# Editing an antibody against a Phycisphaerales four helix bundle protein

The binder covers an arginine-rich surface, formed by two helical stretches and a loop, on a four helix bundle protein from Phycisphaerales. It is an antibody Fv, with VH and VL each numbered sequentially. All structures here are modeled, and every binding effect is predicted rather than measured.

Target: MGRLKAEFIDRVENFSHRVMDVAETLESQHRSWRIIDQMIGAGSSVGANVCESDEALSRKDFAKGLGIALKELGEARYWLRFVVRRRWLPSRRLDLLQKEAIEIKRILGAMVTRTNRNSKAVR

Starting design: VH: QVQLLQGGAGLLKPSETLSLTCAVYGGFSGVNYWSWIRQPPGKGLEWIGEIAQGESATYNPSLESRISISVDTSKNQVFLRVRFVTAADTAVYFCSGIEYRKSDYFGDMIWGQGTMVTVSS VL: DIVMTQSPLSLPVTPGEPASISCRSSQSLYSSFLGQTLVWYLQKPGQAPHLLIYLVSKRASGVPGRFSGSGSGTDFTLKISRVEVEDVGVYYCMQDFNERLTFGQGTKLEIK

A model of the two together, with the target as the first chain:
Amino acid sequence: MGRLKAEFIDRVENFSHRVMDVAETLESQHRSWRIIDQMIGAGSSVGANVCESDEALSRKDFAKGLGIALKELGEARYWLRFVVRRRWLPSRRLDLLQKEAIEIKRILGAMVTRTNRNSKAVR
Amino acid sequence: QVQLLQGGAGLLKPSETLSLTCAVYGGFSGVNYWSWIRQPPGKGLEWIGEIAQGESATYNPSLESRISISVDTSKNQVFLRVRFVTAADTAVYFCSGIEYRKSDYFGDMIWGQGTMVTVSS
Amino acid sequence: DIVMTQSPLSLPVTPGEPASISCRSSQSLYSSFLGQTLVWYLQKPGQAPHLLIYLVSKRASGVPGRFSGSGSGTDFTLKISRVEVEDVGVYYCMQDFNERLTFGQGTKLEIK
């Protein structure tokens, strides 16, 4: 029994795979390997850290894992914006993925804040 | 049901500015992309440019120096201006709204009825 | 810029006969993220274009089963298995793969 709903884990995993699809498209366009590698790392780490946090043994480790996922999500969002500003992909095609990243950020942020507040309040 | 209603002047003299409007009616959730396309008499379709709310417009490079596209989100209206028109700008002008579906990431274009614009020689 | 090239540009057809329209792109339209964003439109006289086929082969709602799309990479085909009088008009392929939408030249389908 994990700490997160299965539907949310699936949602975050789907997001990580959509970022991978973006990276694969950029690779086929022969874009910078260094940028593609950073995007793959950040995008895949969002899903990986959320899945790991689901299995956390303590509330502190749960919040830490989600905090790492938030950091990786921030980097993934940066690279998606970078791609749009470079016009490597049309902004209209990335809009839904960028909006999903913002929603996941809000959800993870709320979870971290609540978990940290409850941890401080408990003696 | 989304509908697009076009307005603006249809007869111009060379060097005048073409101004067209496109008003959007009906449900329009999840997509804020708008485009203009033109079709000279007896010829094919030519994309002019597009705009999303809060972003700069993107234009066809061959037309870019004379064109501006803007949007008024409070009125759900999109505008096209073409400066210094010539006879080459004679065409039917269409506005279009683009709604991308999340399930397959396809953008379906919803077209206005078109406005015939004639520039005298 | 992705150039879209259609053939034929004029297509006279007898009702009940099949028709086939070719569209070629100047570069591949395949992307694991975008799919193959090749679209077919029909423009009847005096009307705006309306959607027939999207993502190469998917029929839009209300489009009869006699219309089919196929192809991949740079080569795409629209087929009408049995042309009907209502199918008259100009057919356009379009790509929505990169920043700028581009159209083929159009194929005028007529009843002979």

Initially, VH E50 and VL D96 form salt bridges with target R92, while VL F33 lies across both helical stretches. Each variant is built from, and compared with, the best design so far.

## VH V31I, T58I and F106Y

Together, VH V31I, T58I and F106Y are predicted to be advantageous and are kept. In CDR-H2, I58 rests against target R87, which threonine only grazed, plausibly because isoleucine suits arginine's hydrocarbon stem. Neither VH I31 nor Y106 makes steady contact, but no edit can be credited individually.

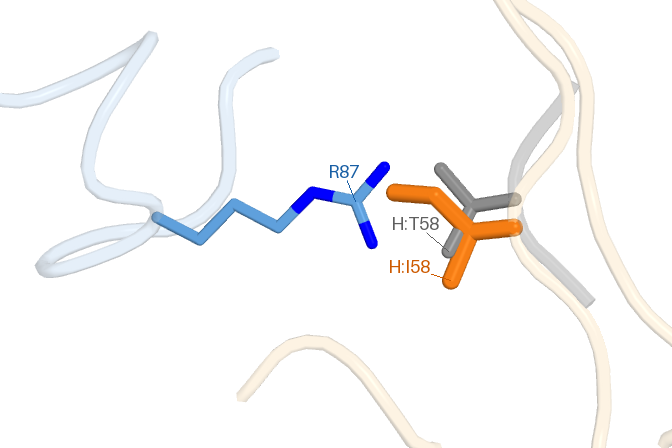
VH T58I beside target R87, with the old side chain gray, the new one orange and the target blue. Each close-up shows one of several predicted models, with close polar atoms joined by dashes; some don't hold up in repeat predictions, and the text doesn't count them.

## VL S32A

VL S32A is predicted to boost binding and carries forward. The CDR-L1 serine hydrogen-bonded to target E24 and the D21 backbone. Alanine instead nestles against both residues, and its backbone bonds to target T25. Elsewhere, VH N32 gains a hydrogen bond to target D95. Close fit may matter more here than a hydroxyl.

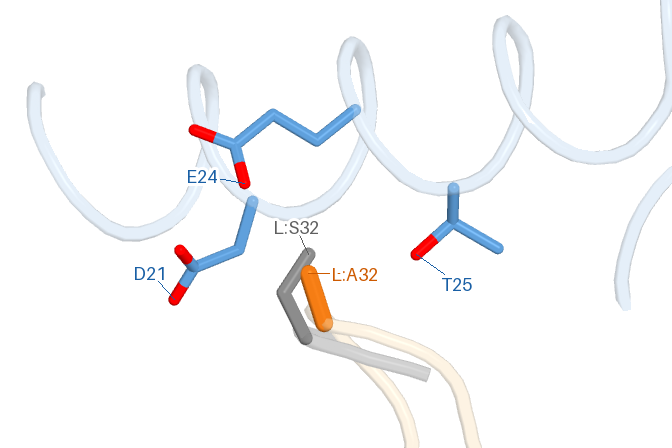
VL S32A with target D21, E24 and T25.

## VL E99D

VL E99D is predicted to be tolerated, without gain, and is not kept. The shorter CDR-L3 acid retains the salt bridge to target R87 but loses a backbone hydrogen bond to R92. VH N32's bond to target D95 also disappears, suggesting that it contributes little.

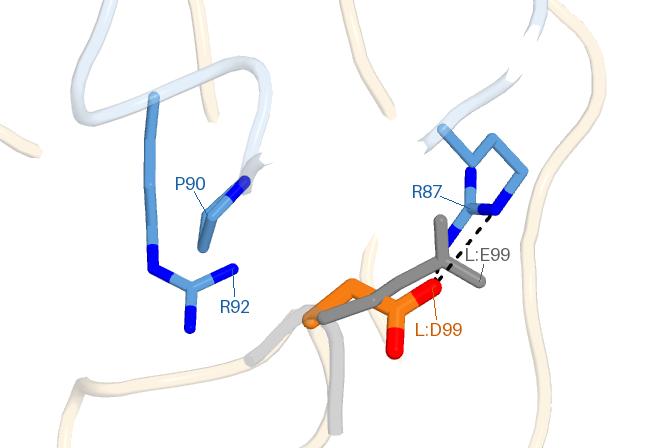
VL E99D with target R87, P90 and R92.

## VH R101T and VL F33N

VH R101T with VL F33N comes out far behind in the prediction and is discarded. The complex cannot be modeled reliably, so the new contacts are unknown. VH R101 only brushed target L96, whereas VL F33 lay against a patch including target V22, L94 and L97. Small, polar asparagine probably suits those hydrophobic residues poorly.

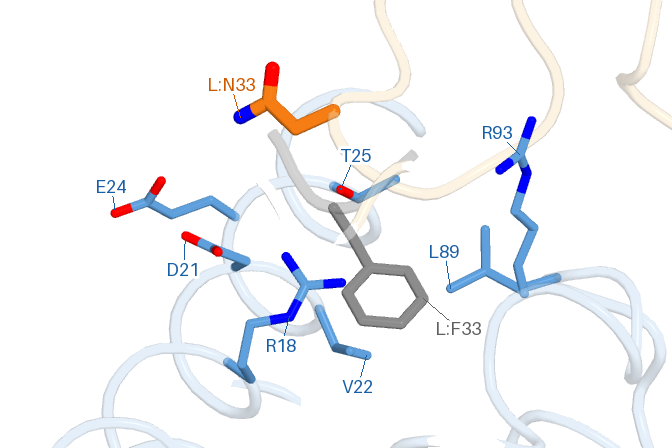
VL F33N amid target residues including R18, V22 and R93.

## VL S31T

VL S31T is computed to be strongly unfavorable, so serine stays. Both residues touch target T25, but hydrogen bonds vanish from VH N32 to target D95 and from VH Y100 to the target R92 backbone. The added methyl may shift the binder, although the local contact offers no explanation.

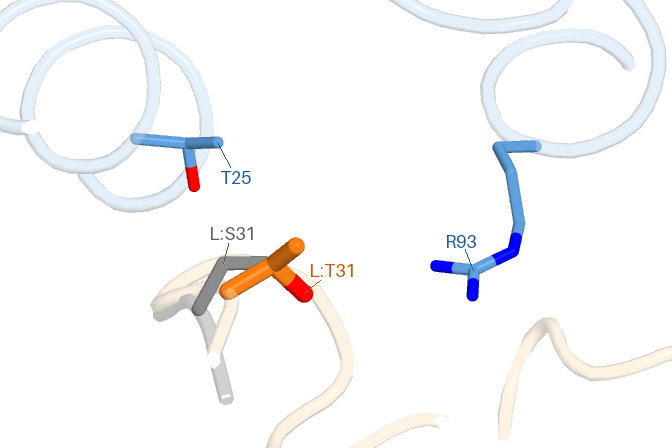
VL S31T with target T25 and R93.

## VL T37L

The predicted effect of VL T37L is strongly negative, and it is dropped. This CDR-L1 threonine grazed target R93; leucine makes no steady contact. Among other losses, VL S31 leaves target T25 and VL F33 leaves target R93, suggesting that the larger side chain disturbs the loop.

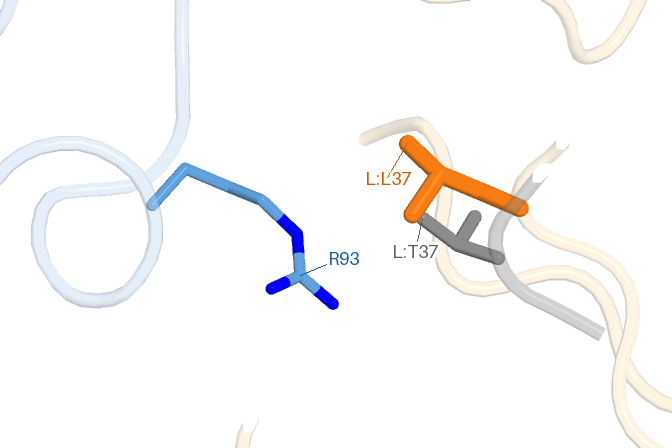
VL T37L with target R93.

## VH R101L

VH R101L comes out about level in the prediction and is not adopted. The CDR-H3 arginine scarcely reached target L96, and leucine has no steady partner, consistent with a peripheral position.

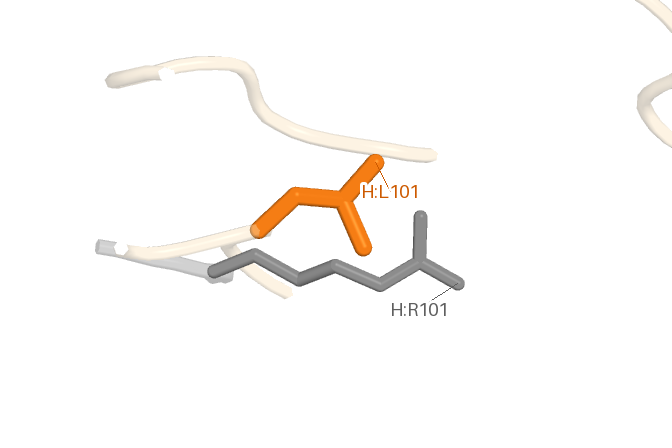
VH R101L, with no target residue close enough to draw.

## VL F97L, N98Q and E99D

The variant combining VL F97L, N98Q and E99D comes out ahead in the prediction and becomes the best design so far. VL L97 still skims target P90, and VL Q98 and D99 retain backbone hydrogen bonds to target R92. D99 touches target R87 without the former salt bridge. With contacts also lost elsewhere, the interface does not explain the gain.

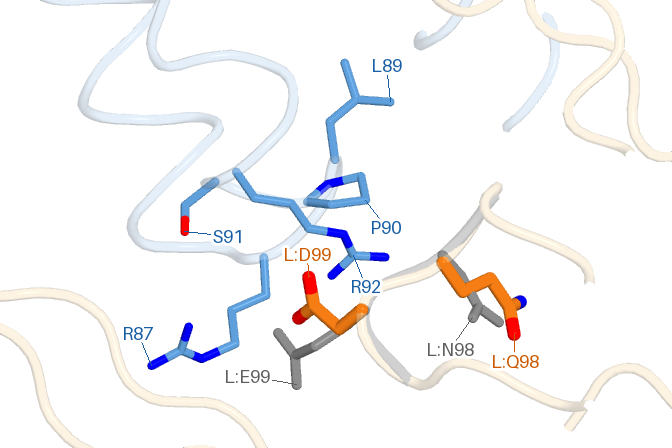
VL E99D and N98Q near target R87, P90 and R92.

## VH Y33Q, I58T and G107R

VH Y33Q, I58T and G107R are predicted to be highly damaging together and are rejected. The CDR-H1 tyrosine spanned target S91, R92 and D95, whereas glutamine engages only R92. VH T58 hardly reaches target R87, and VH R107 finds no steady partner. Reduced packing and added positive charge near target arginines could both contribute.

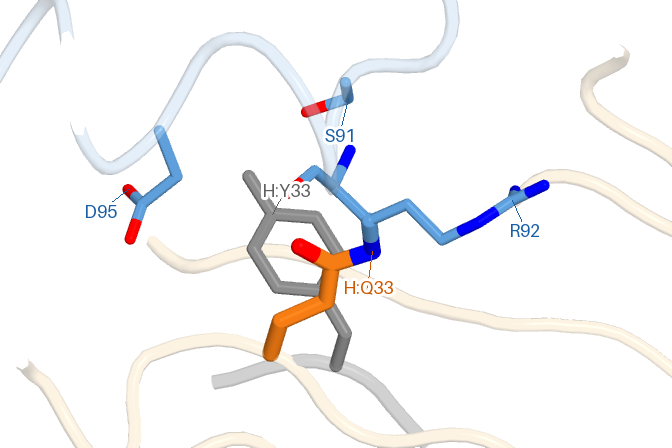
VH Y33Q with target S91, R92 and D95.

## VH N32L, VH Y33G and VL L101I

Combining VH N32L, VH Y33G and VL L101I is predicted to diminish binding sharply, so none is kept. VH L32 settles against target L96 and VL I101 against target R92. However, VH G33 loses all the tyrosine's contacts, and VH Y100 loses its hydrogen bond. The new packing apparently cannot compensate.

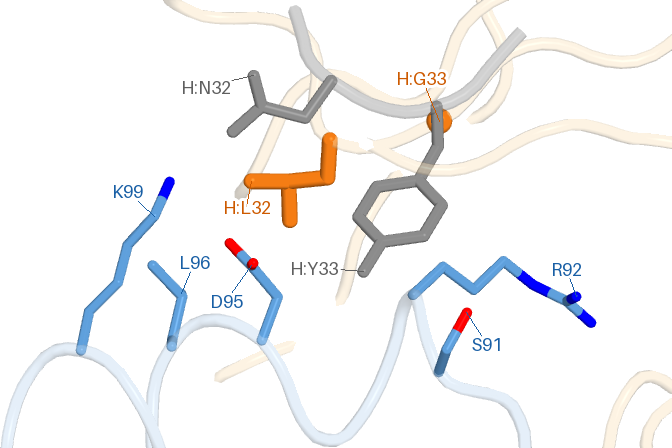
VH N32L and Y33G near target S91, R92, D95 and L96.

## VH Y33H, VL F33Y and VL T37L

The set VH Y33H, VL F33Y and VL T37L is computed to be unfavorable and is dropped. VH H33 preserves packing but loses the hydrogen bond to the target S91 backbone. VL Y33 keeps phenylalanine's contacts and adds a bond to the backbone of target R93, a residue VL L37 grazes. T37L was harmful alone, so the ring edits are hard to judge.

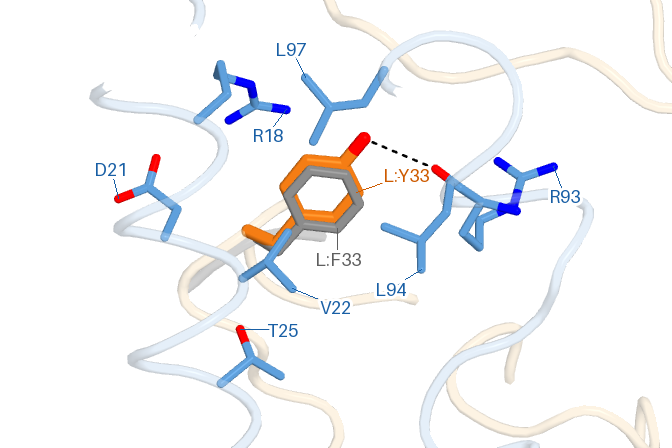
VL F33Y amid target residues including V22, R93, L94 and L97.

## VH I58T, VH Y106E and VL L34V

With VH I58T, VH Y106E and VL L34V, the predicted effect is strongly negative, and the edits are discarded. VH Y106, which by now lies against target R93 and hydrogen-bonds to it, gives way to a glutamate with no steady contact. VH T58 still meets target R87, and VL V34 target R93. Opposite charge alone seems a poor substitute for the ring.

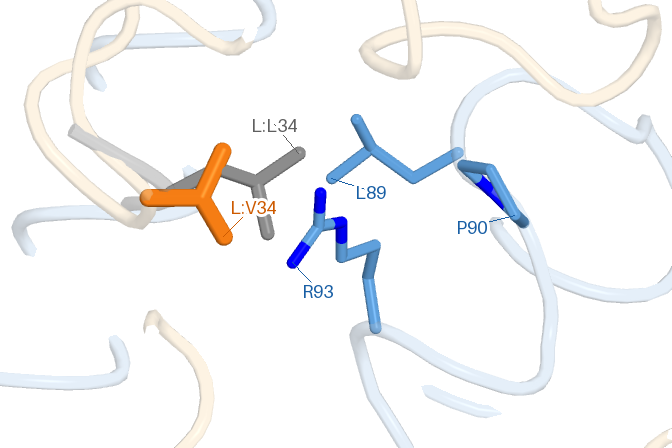
VL L34V with target L89, P90 and R93.

## VH Y105G and Y106W

VH Y105G and Y106W are computed to be favorable together and carry forward. Glycine gives up most contact with target L96. Tryptophan lies against target R93 without tyrosine's hydrogen bond, while the VH G107 backbone gains one to R93 and VH Y33 adds one to target S91. A broad ring suits arginine's flat, charged end, and glycine may help CDR-H3 accommodate it.

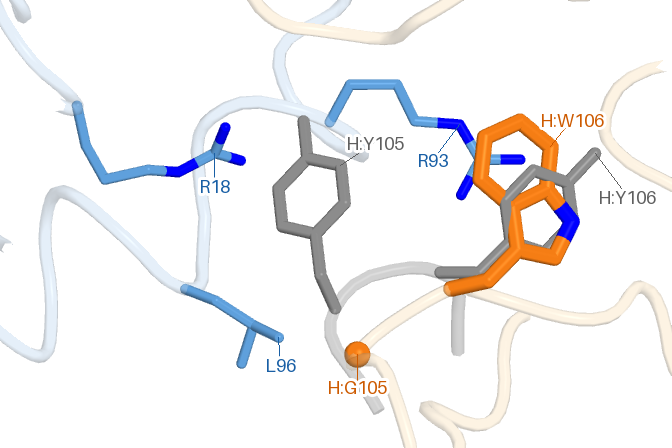
VH Y105G and Y106W with target R18, R93 and L96.

## VH E50K, VH Y100L and VL L101G

VH E50K, VH Y100L and VL L101G come out far behind in the prediction and are rejected. No dependable model of the complex emerges. The original residues all engaged target R92, through a salt bridge, a hydrogen bond and packing, respectively. Lysine would be expected to repel that arginine.

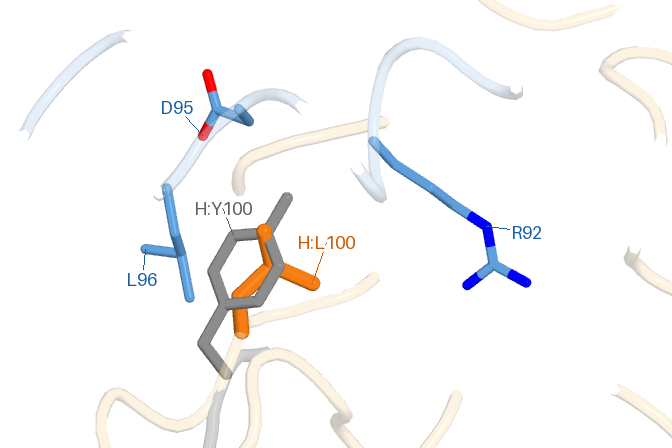
VH Y100L with target R92, D95 and L96.

## VH E55L and VL D99V

Pairing VH E55L with VL D99V is predicted to diminish binding, and neither stays. VH L55 reaches target V84, while VL V99 preserves packing but lacks aspartate's salt bridge to target R87, present in the best design so far. VH Y33 also loses target S91. These losses may outweigh the new contacts.

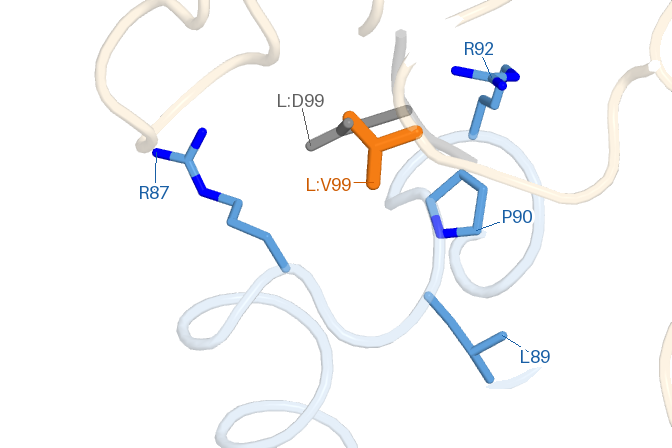
VL D99V with target R87, L89, P90 and R92.

## VH Y33F, I58T and I98A

The combination of VH Y33F, I58T and I98A is predicted to be severely damaging and is dropped. Phenylalanine keeps the ring contacts but, lacking a hydroxyl, loses the hydrogen bonds to target S91. Threonine only skims target R87, and alanine no longer reaches R92. The penalty may be shared.

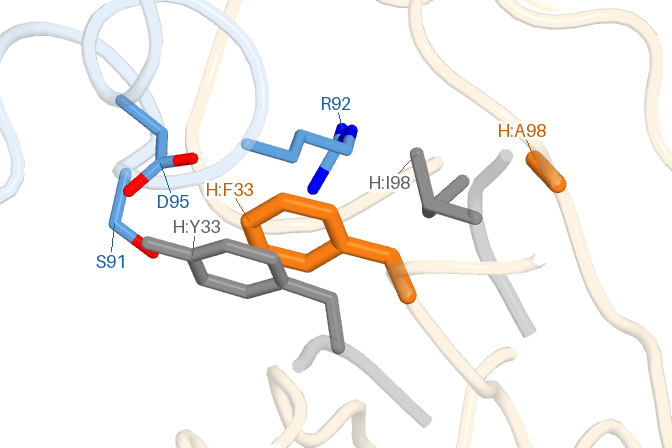
VH Y33F and I98A with target S91, R92 and D95.

## VH W106K and G107Q

VH W106K with G107Q is computed to be very unfavorable and is not kept. Lysine loses the ring's contact with target R93 and brings a like charge. Glutamine bonds to the target R92 backbone, but glycine's bond to R93 disappears, as do VH Y33's bonds to target S91.

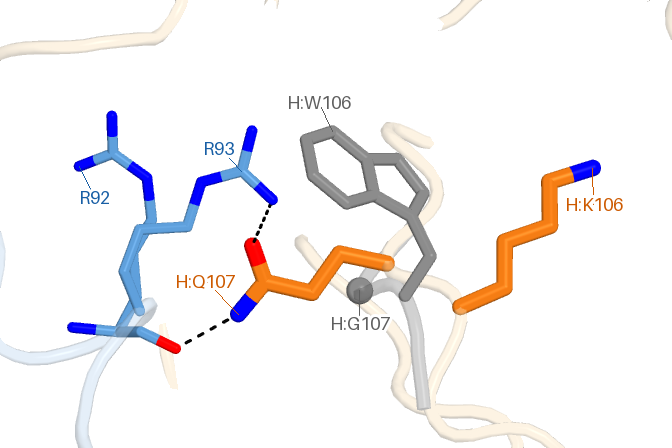
VH G107Q and W106K with target R92 and R93.

## The final design

The overall best design carries VH V31I, T58I, Y105G and F106W with VL S32A, F97L, N98Q and E99D. It comes out far ahead of the start in the prediction, with a confidently modeled interface.

Final design: VH: QVQLLQGGAGLLKPSETLSLTCAVYGGFSGINYWSWIRQPPGKGLEWIGEIAQGESAIYNPSLESRISISVDTSKNQVFLRVRFVTAADTAVYFCSGIEYRKSDGWGDMIWGQGTMVTVSS VL: DIVMTQSPLSLPVTPGEPASISCRSSQSLYSAFLGQTLVWYLQKPGQAPHLLIYLVSKRASGVPGRFSGSGSGTDFTLKISRVEVEDVGVYYCMQDLQDRLTFGQGTKLEIK

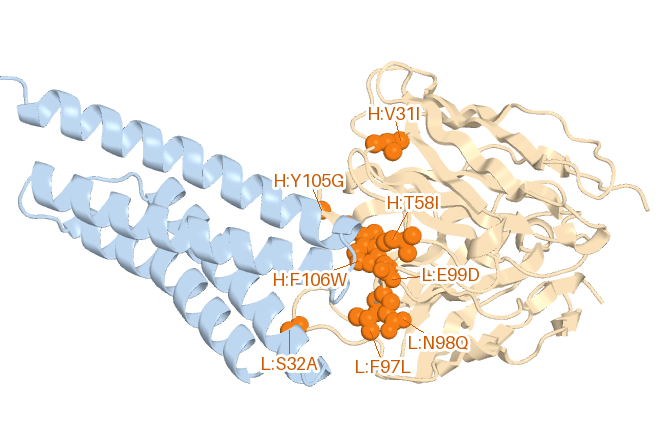
The final complex, with the target pale blue, the binder pale orange and changed side chains as orange spheres.

## What this target wants from a binder

The predictions favor surrounding the target's arginines with acids, rings and aliphatic side chains. Target R92 takes salt bridges from VH E50 and VL D96, packing from VH Y33, VH I98 and VL L101, and a hydrogen bond to its backbone from VH Y100. Target R93 pairs with VL D96 and appears to prefer an aromatic at VH 106 beside glycine at VH 107. Target R87 seems suited to isoleucine at VH 58 and an acid at VL 99.

In CDR-L1, the models favor small VL S31 and A32, with the VL F33 ring covering the hydrophobic patch. The clearest edits to avoid are VL S31T and T37L, each tested alone. Combined edits argue more tentatively against replacing VH Y33, removing the rings at VL 33 or VH 106, and placing positive charge beside the target's arginines.